# Substitutions in a minibinder against a MarR family regulator

The target is a MarR family transcriptional regulator from Thermotogota.

Target sequence: MKQPFERILREICFMVKVEGRKVLRDFGITPAQFDILQKIYFEGPKRPGELSVLLGVAKSTVTGLVKRLEADGYLTRTPDPADRRAYFLVITRKGEEVIEKVIERRENFIEKITSDLGKEKSSKILDYLKELKGVMERNFSKQ

Starting binder sequence: SMSLKSQKNWFESLKRQIPHPGKKAKRLFRKAKRLLKKAEEDPSYLDESFKVLVQLRKIAKAQ

A model of the two together, with the target as the first chain:
């Protein structure tokens, strides 16, 4: 119970997340809008109702966030080929570029950190992180 | 309308969402992979690949 493993991991993930999101000011995108873009970018197209559930907010809140993202060119609508009365929200090239710039900033941040640590320590940490990731993936797939 | 890059990301996400695919899902993954590879040279394949990914999405949500 006194093992700090979860806390350290959570704090590292938080710092990487915060660093990457600093570029959002340049795009005029709120954290809530970015969460929508990120879900669609990594998980694929979403119906508005799915976003309401995933984000834990009212559908009217999602509608407002999506309208702004569409107006600014980050999302578009595509008819659902399985149900023509429904539509998917799909990320645009402009939206993809926002996600990619956030990732790029995270990568640059991490490269600075690993440079400060030095090659030997960084290589060992990377090897152990790969092992940890593999164990976690096996446990997610059992769910 | 959905770009090749976005469809490839979606394909990989669907693979993680269906770690133990049945026969139908395996066939659809193989078809999607083939169509996405063809779309690298001919974007007209993107409409067909999108439809296959929607079918995989339905399977993922049913599990």

Every structure and effect described here comes from a model's prediction of the interface, and none was measured.

## Trial 1: S13M and F50Y

In the starting binder, the first template, S13 in helix 1 hydrogen-bonded to the backbone of target F42 and touched E43. F50 in helix 3 rested on target T78 and P81.

The calculation disfavored the pair, so it was dropped. M13 touched F42 and E43 without the hydrogen bond, while Y50 kept T78 but lost P81. Either the missing bond or the reduced packing could have been responsible.

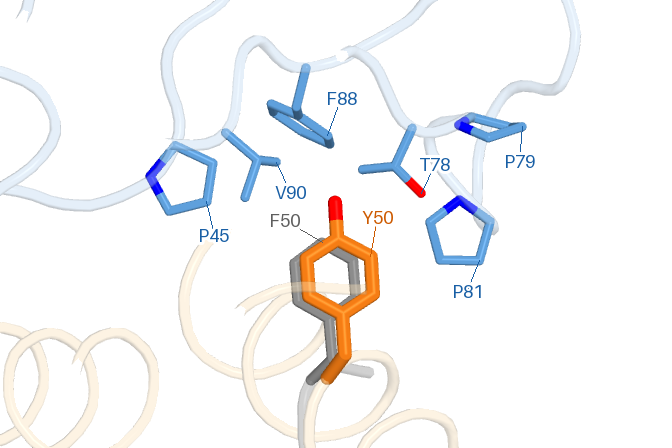
F50Y near target T78, P81 and F88, with the old side chain in gray, the new one in orange and target residues in blue. Dashes in these pictures mark polar contacts in a single prediction; the text goes by what most predictions agree on, which may be fewer bonds.

## Trial 2: S13Y and K58Y

Binder S13 had its contacts with target F42 and E43, whereas K58 in helix 3 only grazed target A82.

Predicted binding improved, and this design became the template. Y13 lay against E43 without the backbone bond. Y58 hydrogen-bonded to target R47 and D80 and packed against D80 and A82. A ring tipped with a hydroxyl plausibly suits these polar loops, although the two substitutions share the credit.

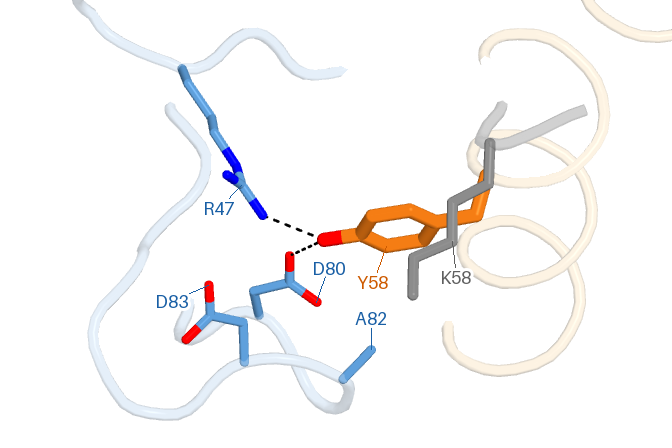
K58Y beside target R47, D80 and A82.

## Trial 3: K8R and R57W

Binder K8 in helix 1 had no lasting contact with the target. R57 in helix 3 formed a salt bridge with target E50 and touched F88, but sat near the like charge of R47.

The result was a predicted gain, and both were carried forward. R8 stayed off the interface, while W57 packed against R47, E50 and F88. Trading repulsion for a broad aromatic surface probably outweighed the lost salt bridge, though R57W was not tested alone.

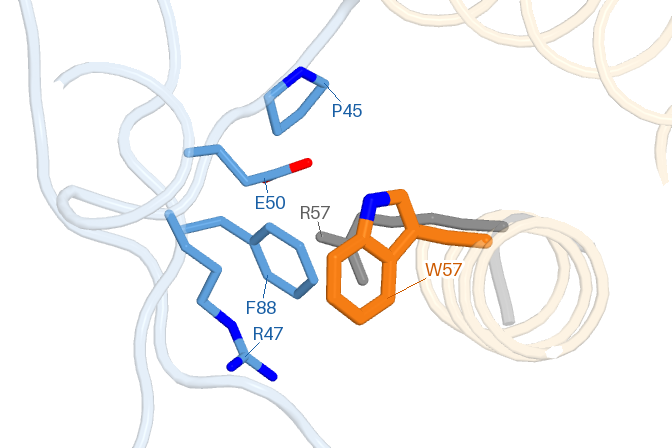
R57W among target R47, E50 and F88.

## Trial 4: Y58L and K61A

Binder Y58 was hydrogen-bonded to target R47 and D80, and K61, farther along helix 3, had a salt bridge with target E50.

A large predicted loss left the template in place. L58 touched only A82, and A61 made no steady contact. Binder N9 picked up target F42, but binder K51 lost P81. Removing polar partners for three charged target residues at once was the likely cost.

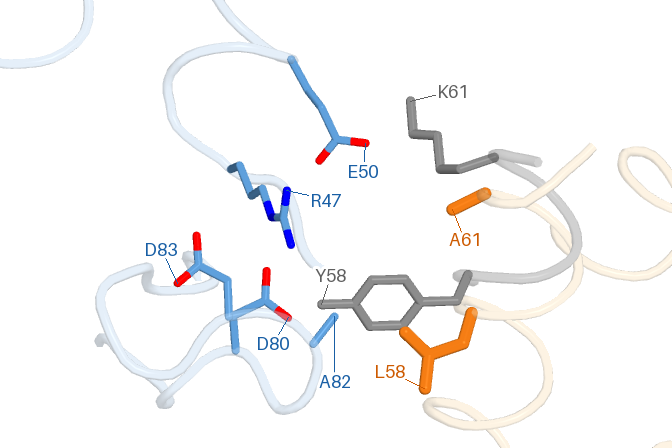
Y58L and K61A with target R47, E50, D80 and A82.

## Trial 5: S1Q and M2D

In the binder's N-terminal loop, S1 brushed target T78 and M2 packed against target P45 and V90.

These substitutions were expected to hurt and were not kept. Q1 made only glancing contacts, and D2 had no regular partner. Helix 1 gained packing on target Y41 and F88, but binder S6 lost its hydrogen bond to E96. Aspartate is probably a poor replacement for methionine on a nonpolar patch.

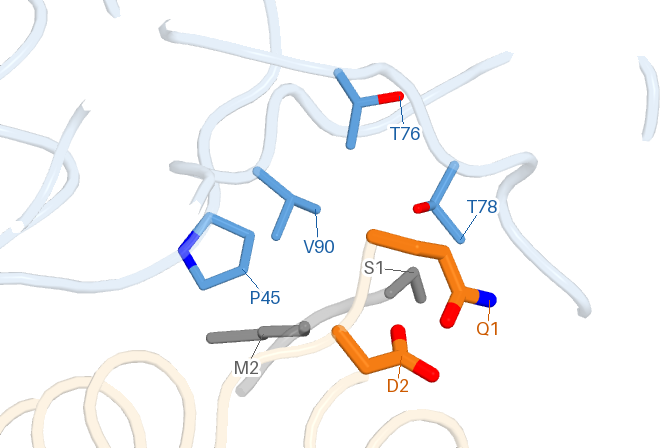
S1Q and M2D near target P45, T78 and V90.

## Trial 6: W57Y

Binder W57 lay across target R47, E50 and F88.

Predicted binding was essentially unchanged, and the template kept tryptophan. Y57 still packed against E50 and F88, giving up R47 but adding a hydrogen bond to E50. The exchange seems to have been even, suggesting that either aromatic residue can serve here.

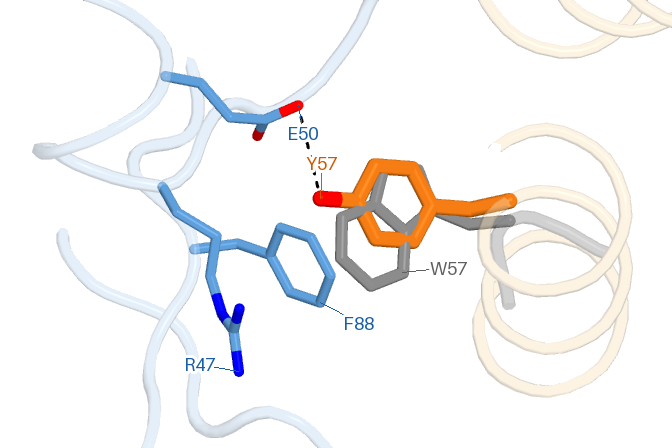
W57Y with target R47, E50 and F88.

## Trial 7: R16E and Y58N

Binder R16 in helix 1 made marginal contact with target F42, while Y58 engaged target R47, D80 and A82.

The pair was disfavored by the calculation and set aside. E16 had no stable contact, and N58 merely skimmed A82. Binder K61 also lost its salt bridge with target E50 and sat near the positive R47. Asparagine can hydrogen-bond, but it apparently failed to reach tyrosine's partners.

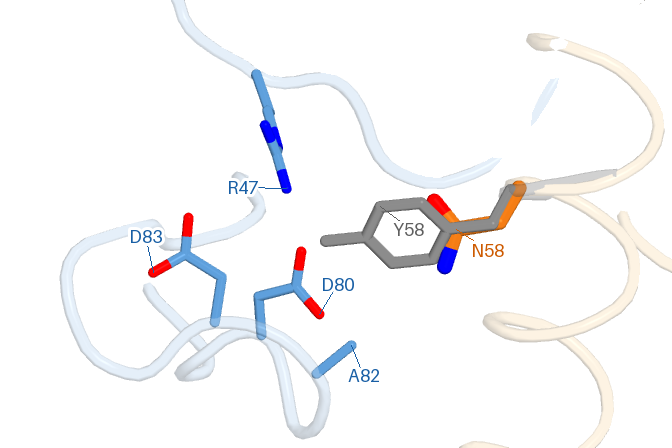
Y58N beside target R47, D80 and A82.

## Trial 8: S6L and Y13F

In the binder's first helix, S6 hydrogen-bonded to target E96 and Y13 leaned on target E43.

The calculation found little difference, so the template stood. L6 packed against target Y41, I91 and E96, and F13 retained the E43 contact. However, binder S3 lost its own hydrogen bond to E96. Extra packing may have offset the two lost bonds, with any effect of Y13F hidden in the total.

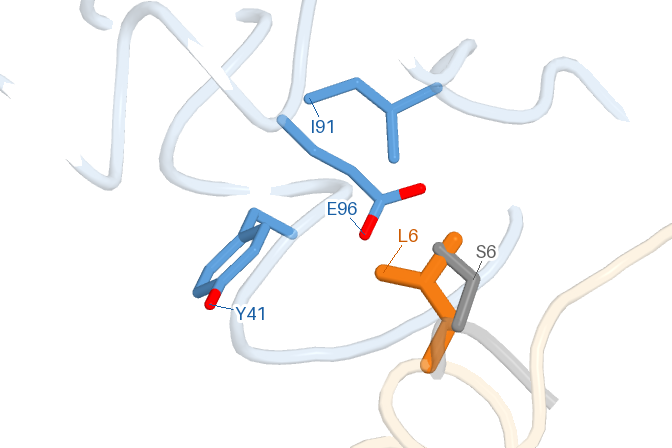
S6L among target Y41, I91 and E96.

## Trial 9: Y58D

Binder Y58 spanned target R47 and D80 with hydrogen bonds and also touched A82.

Predicted binding stayed about level, and tyrosine was retained. D58 formed a salt bridge with R47, though it lay near the like charge of target E50. Binder W57 exchanged R47 packing for target K46 and a hydrogen bond to E50, while binder F50 gained F88. The salt bridge and these adjustments apparently compensated for tyrosine's contacts.

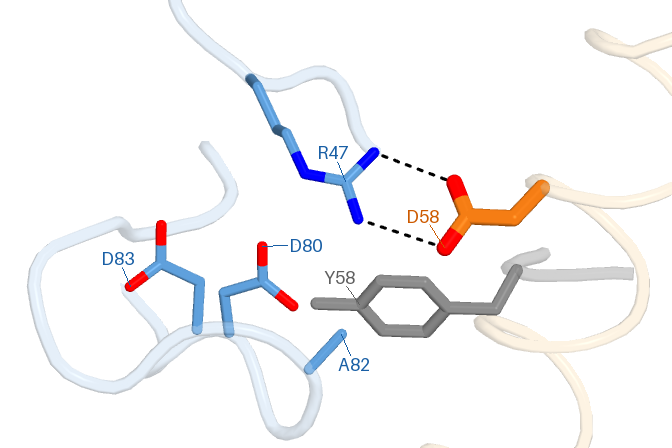
Y58D near target R47, D80 and A82.

## Trial 10: S6V

Binder S6 offered a hydrogen bond to target E96.

Valine was favored by the calculation and entered the template. V6 packed against target I91 and E96, and the bond from binder S3 to E96 survived, unlike in the leucine design. Binder K5 and N9 gained packing on target Y41 and F42, respectively, and W57 gained a hydrogen bond to E50. A compact nonpolar side chain probably fills this space without displacing its neighbors.

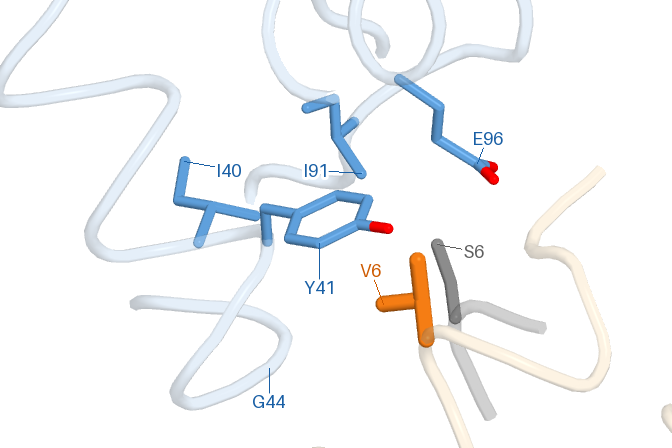
S6V with target Y41, I91 and E96.

## Trial 11: F50Q and Y58H

Binder F50 covered target T78 and P81, and Y58 bonded to both R47 and D80 on the target.

Predicted binding was sharply reduced, and neither substitution was kept. Q50 had no consistent contact, while H58 held D80 and A82 but missed R47. Binder K51 lost P81, V54 lost F88, and W57 lost its bond to E50. Changing both aromatic residues seems to have loosened helix 3 along much of its length.

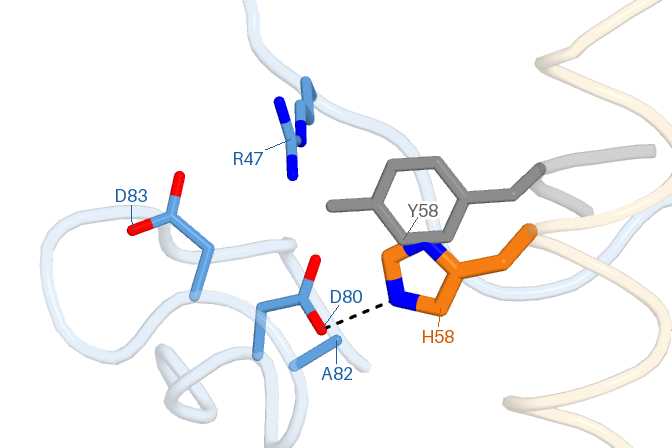
Y58H beside target R47, D80 and A82.

## Trial 12: K61E

In the current template, binder K61 had only a faint contact with target E50.

The charge reversal brought a predicted loss and was discarded. E61 placed a negative charge near E50, so repulsion is the likely explanation. Even a residue at the edge of an interface can matter, because charges interact without close packing.

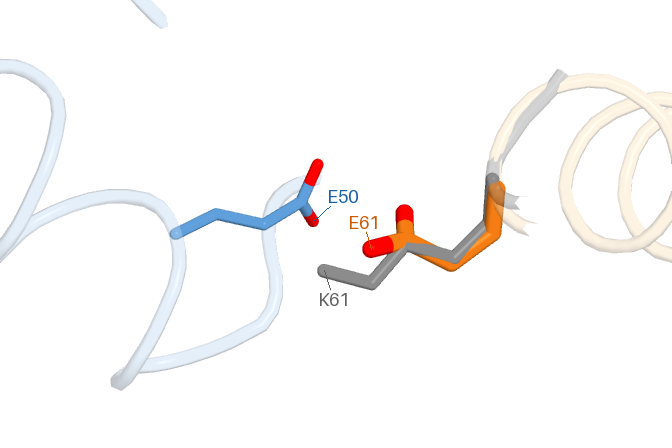
K61E near target E50.

## Trial 13: Y58F

Binder Y58 combined ring packing on target D80 and A82 with hydrogen bonds to R47 and D80.

Removing just its hydroxyl was expected to hurt greatly, and the template was unchanged. F58 touched only A82. Since aspartate had been tolerated, this position appears to need a polar interaction with R47 more than it needs a ring. The leucine, asparagine and histidine designs had also lacked that interaction.

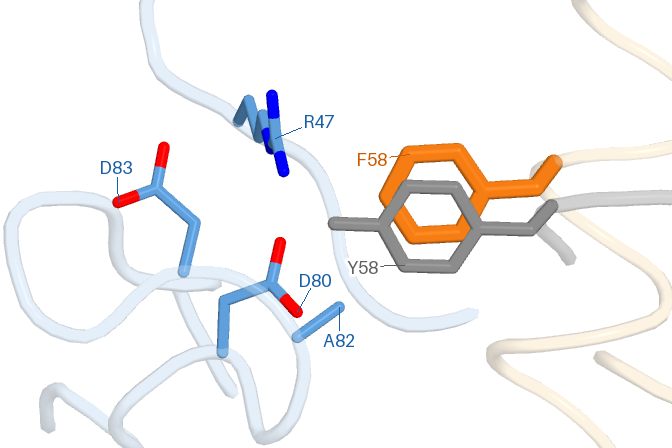
Y58F with target R47, D80 and A82.

## Trial 14: W10N and F50I

Binder W10 in helix 1 sat on the target loop at G44 and P45, and F50 sat on target T78 and P81.

The calculation strongly disfavored the combination, which went no further. The model could not place the binder reliably, so no new contacts can be described. Removing an aromatic residue from each of the two contacting helices may have left too little anchoring, but their separate effects are unknown.

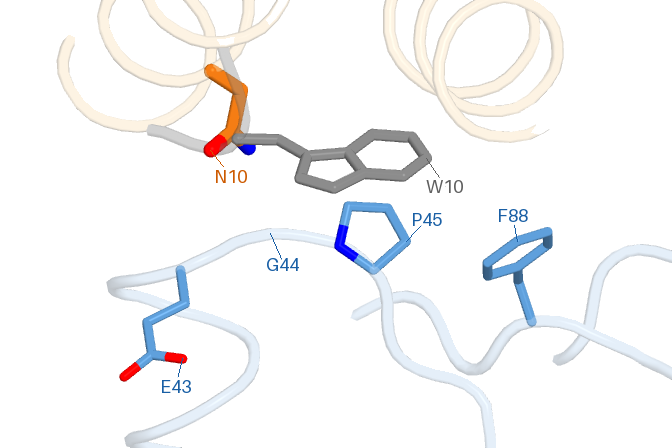
W10N near target E43, G44, P45 and F88.

## Trial 15: V6S and F50L

Binder V6 was packed against target I91 and E96, and F50 against target T78 and P81.

Predicted binding fell, so the template remained. S6 made only light contacts, and L50 scarcely reached T78. Binder W10 gained target F88, but N9 lost F42 and K5 sat near the like charge of target R93. Reversing the earlier valine gain could explain the loss, and thinner packing at position 50 may have added to it.

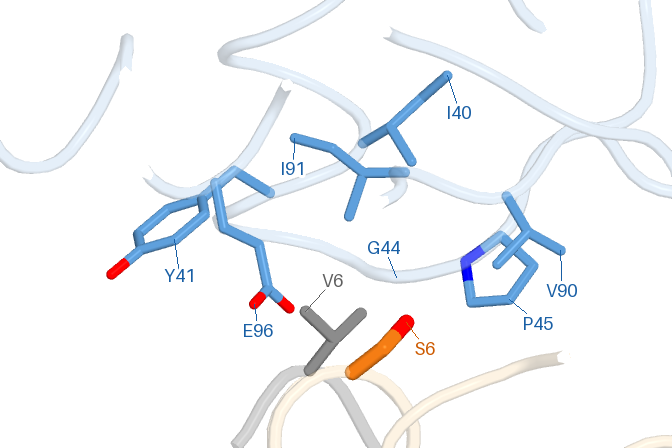
V6S among target G44, P45, V90, I91 and E96.

## Trial 16: V6S and Y13S

Binder V6 touched target I91 and E96, while Y13 touched target E43.

Restoring both original serines gave a predicted loss and was not adopted. S6 hydrogen-bonded to E96, and S13 touched E43 and bonded to its backbone, but binder N9 lost target F42. The added bonds apparently did not repay the lost packing. Because V6S again reversed a gain, the value of Y13 remained uncertain.

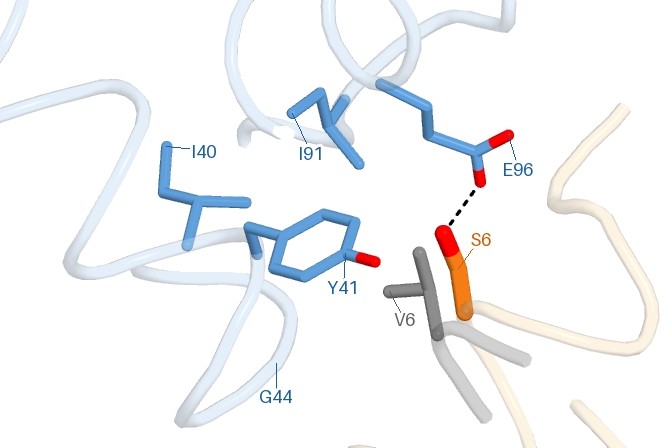
V6S beside target Y41, I91 and E96.

## Trial 17: S3I

Binder S3, in the loop before helix 1, hydrogen-bonded to target E96.

Predicted binding dropped steeply, and serine stayed. I3 found no steady partner, and binder K5, V6 and N9 lost their packing on target Y41, E96 and F42, respectively. Serine may help position the start of the helix. Its bond to E96 had disappeared in trial 8 without a net penalty, so the wider disruption probably mattered too.

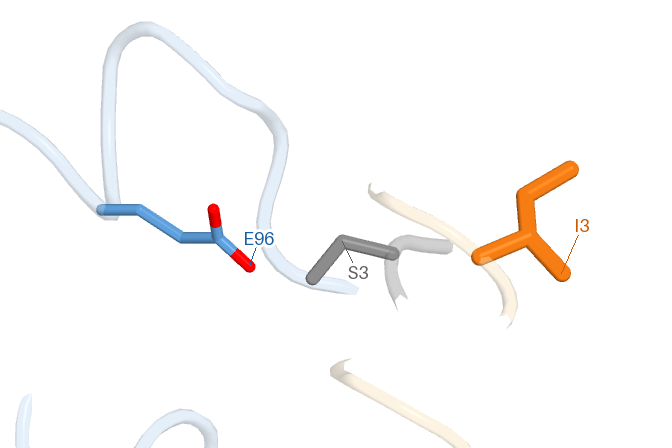
S3I near target E96.

## Trial 18: V6R and Y58K

Binder V6 rested on target I91 and E96, and Y58 linked target R47 and D80.

The pair was heavily disfavored by the calculation and was not carried forward. R6 formed a salt bridge with E96, bonded to the I91 backbone and touched T92, but binder S3, K5 and N9 lost contacts. K58 only grazed D80 and A82. Losing tyrosine's bonds could account for much of the decline, so arginine's own effect is unclear.

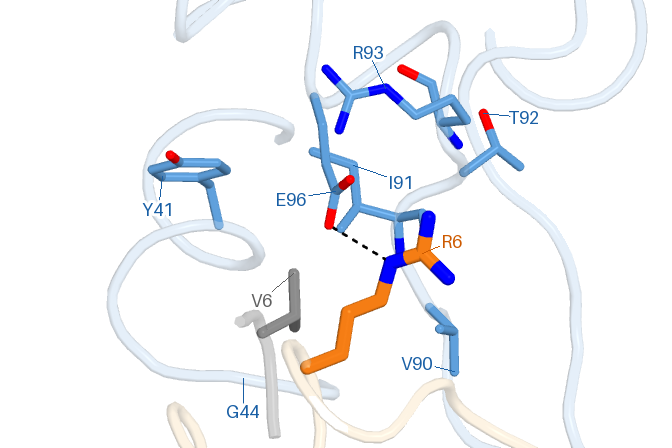
V6R with target Y41, I91, T92 and E96.

## The resulting design and what the target wants

The best design came from trial 10 and carried S6V, K8R, S13Y, R57W and K58Y. Its interface was modelled with confidence, and its predicted binding was far better than that of the starting binder.

Final binder sequence: SMSLKVQRNWFEYLKRQIPHPGKKAKRLFRKAKRLLKKAEEDPSYLDESFKVLVQLWYIAKAQ

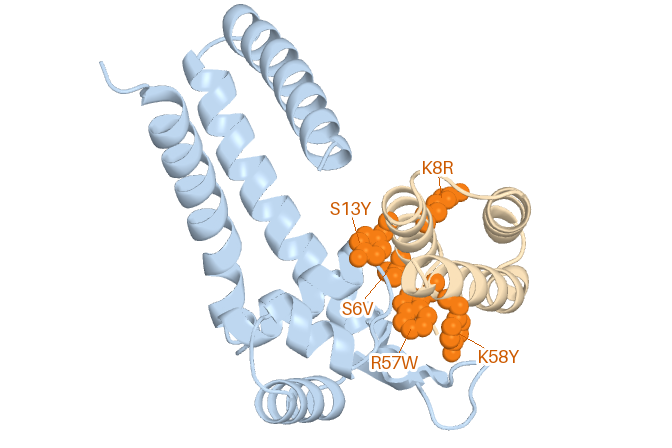
The whole final complex, with the target in pale blue, the binder in pale orange and side chains that differ from the start as orange spheres.

On the binder's third helix, the predictions favor a side chain at 58 that makes a polar contact with target R47. Tyrosine did so while also reaching D80, and aspartate performed about as well. Position 57 suits tryptophan or tyrosine over target E50 and F88. Binder F50, K51 and V54 cover the region around target P81. Every design replacing F50 had reduced predicted binding, although each carried another substitution.

At the other end of the binder, the predictions favor serine at 3 beside target E96 and a compact nonpolar residue, valine, at 6 against target I91. They also support keeping M2 and W10 around target P45, though both were changed only in pairs. The case for Y13 is less certain, and R8 had no evident interface role.

The calculations argue against a purely nonpolar side chain at binder position 58, isoleucine at 3, and a negative charge at 61 near target E50. They also caution against adding an attractive hydrogen bond or salt bridge at the expense of neighboring contacts.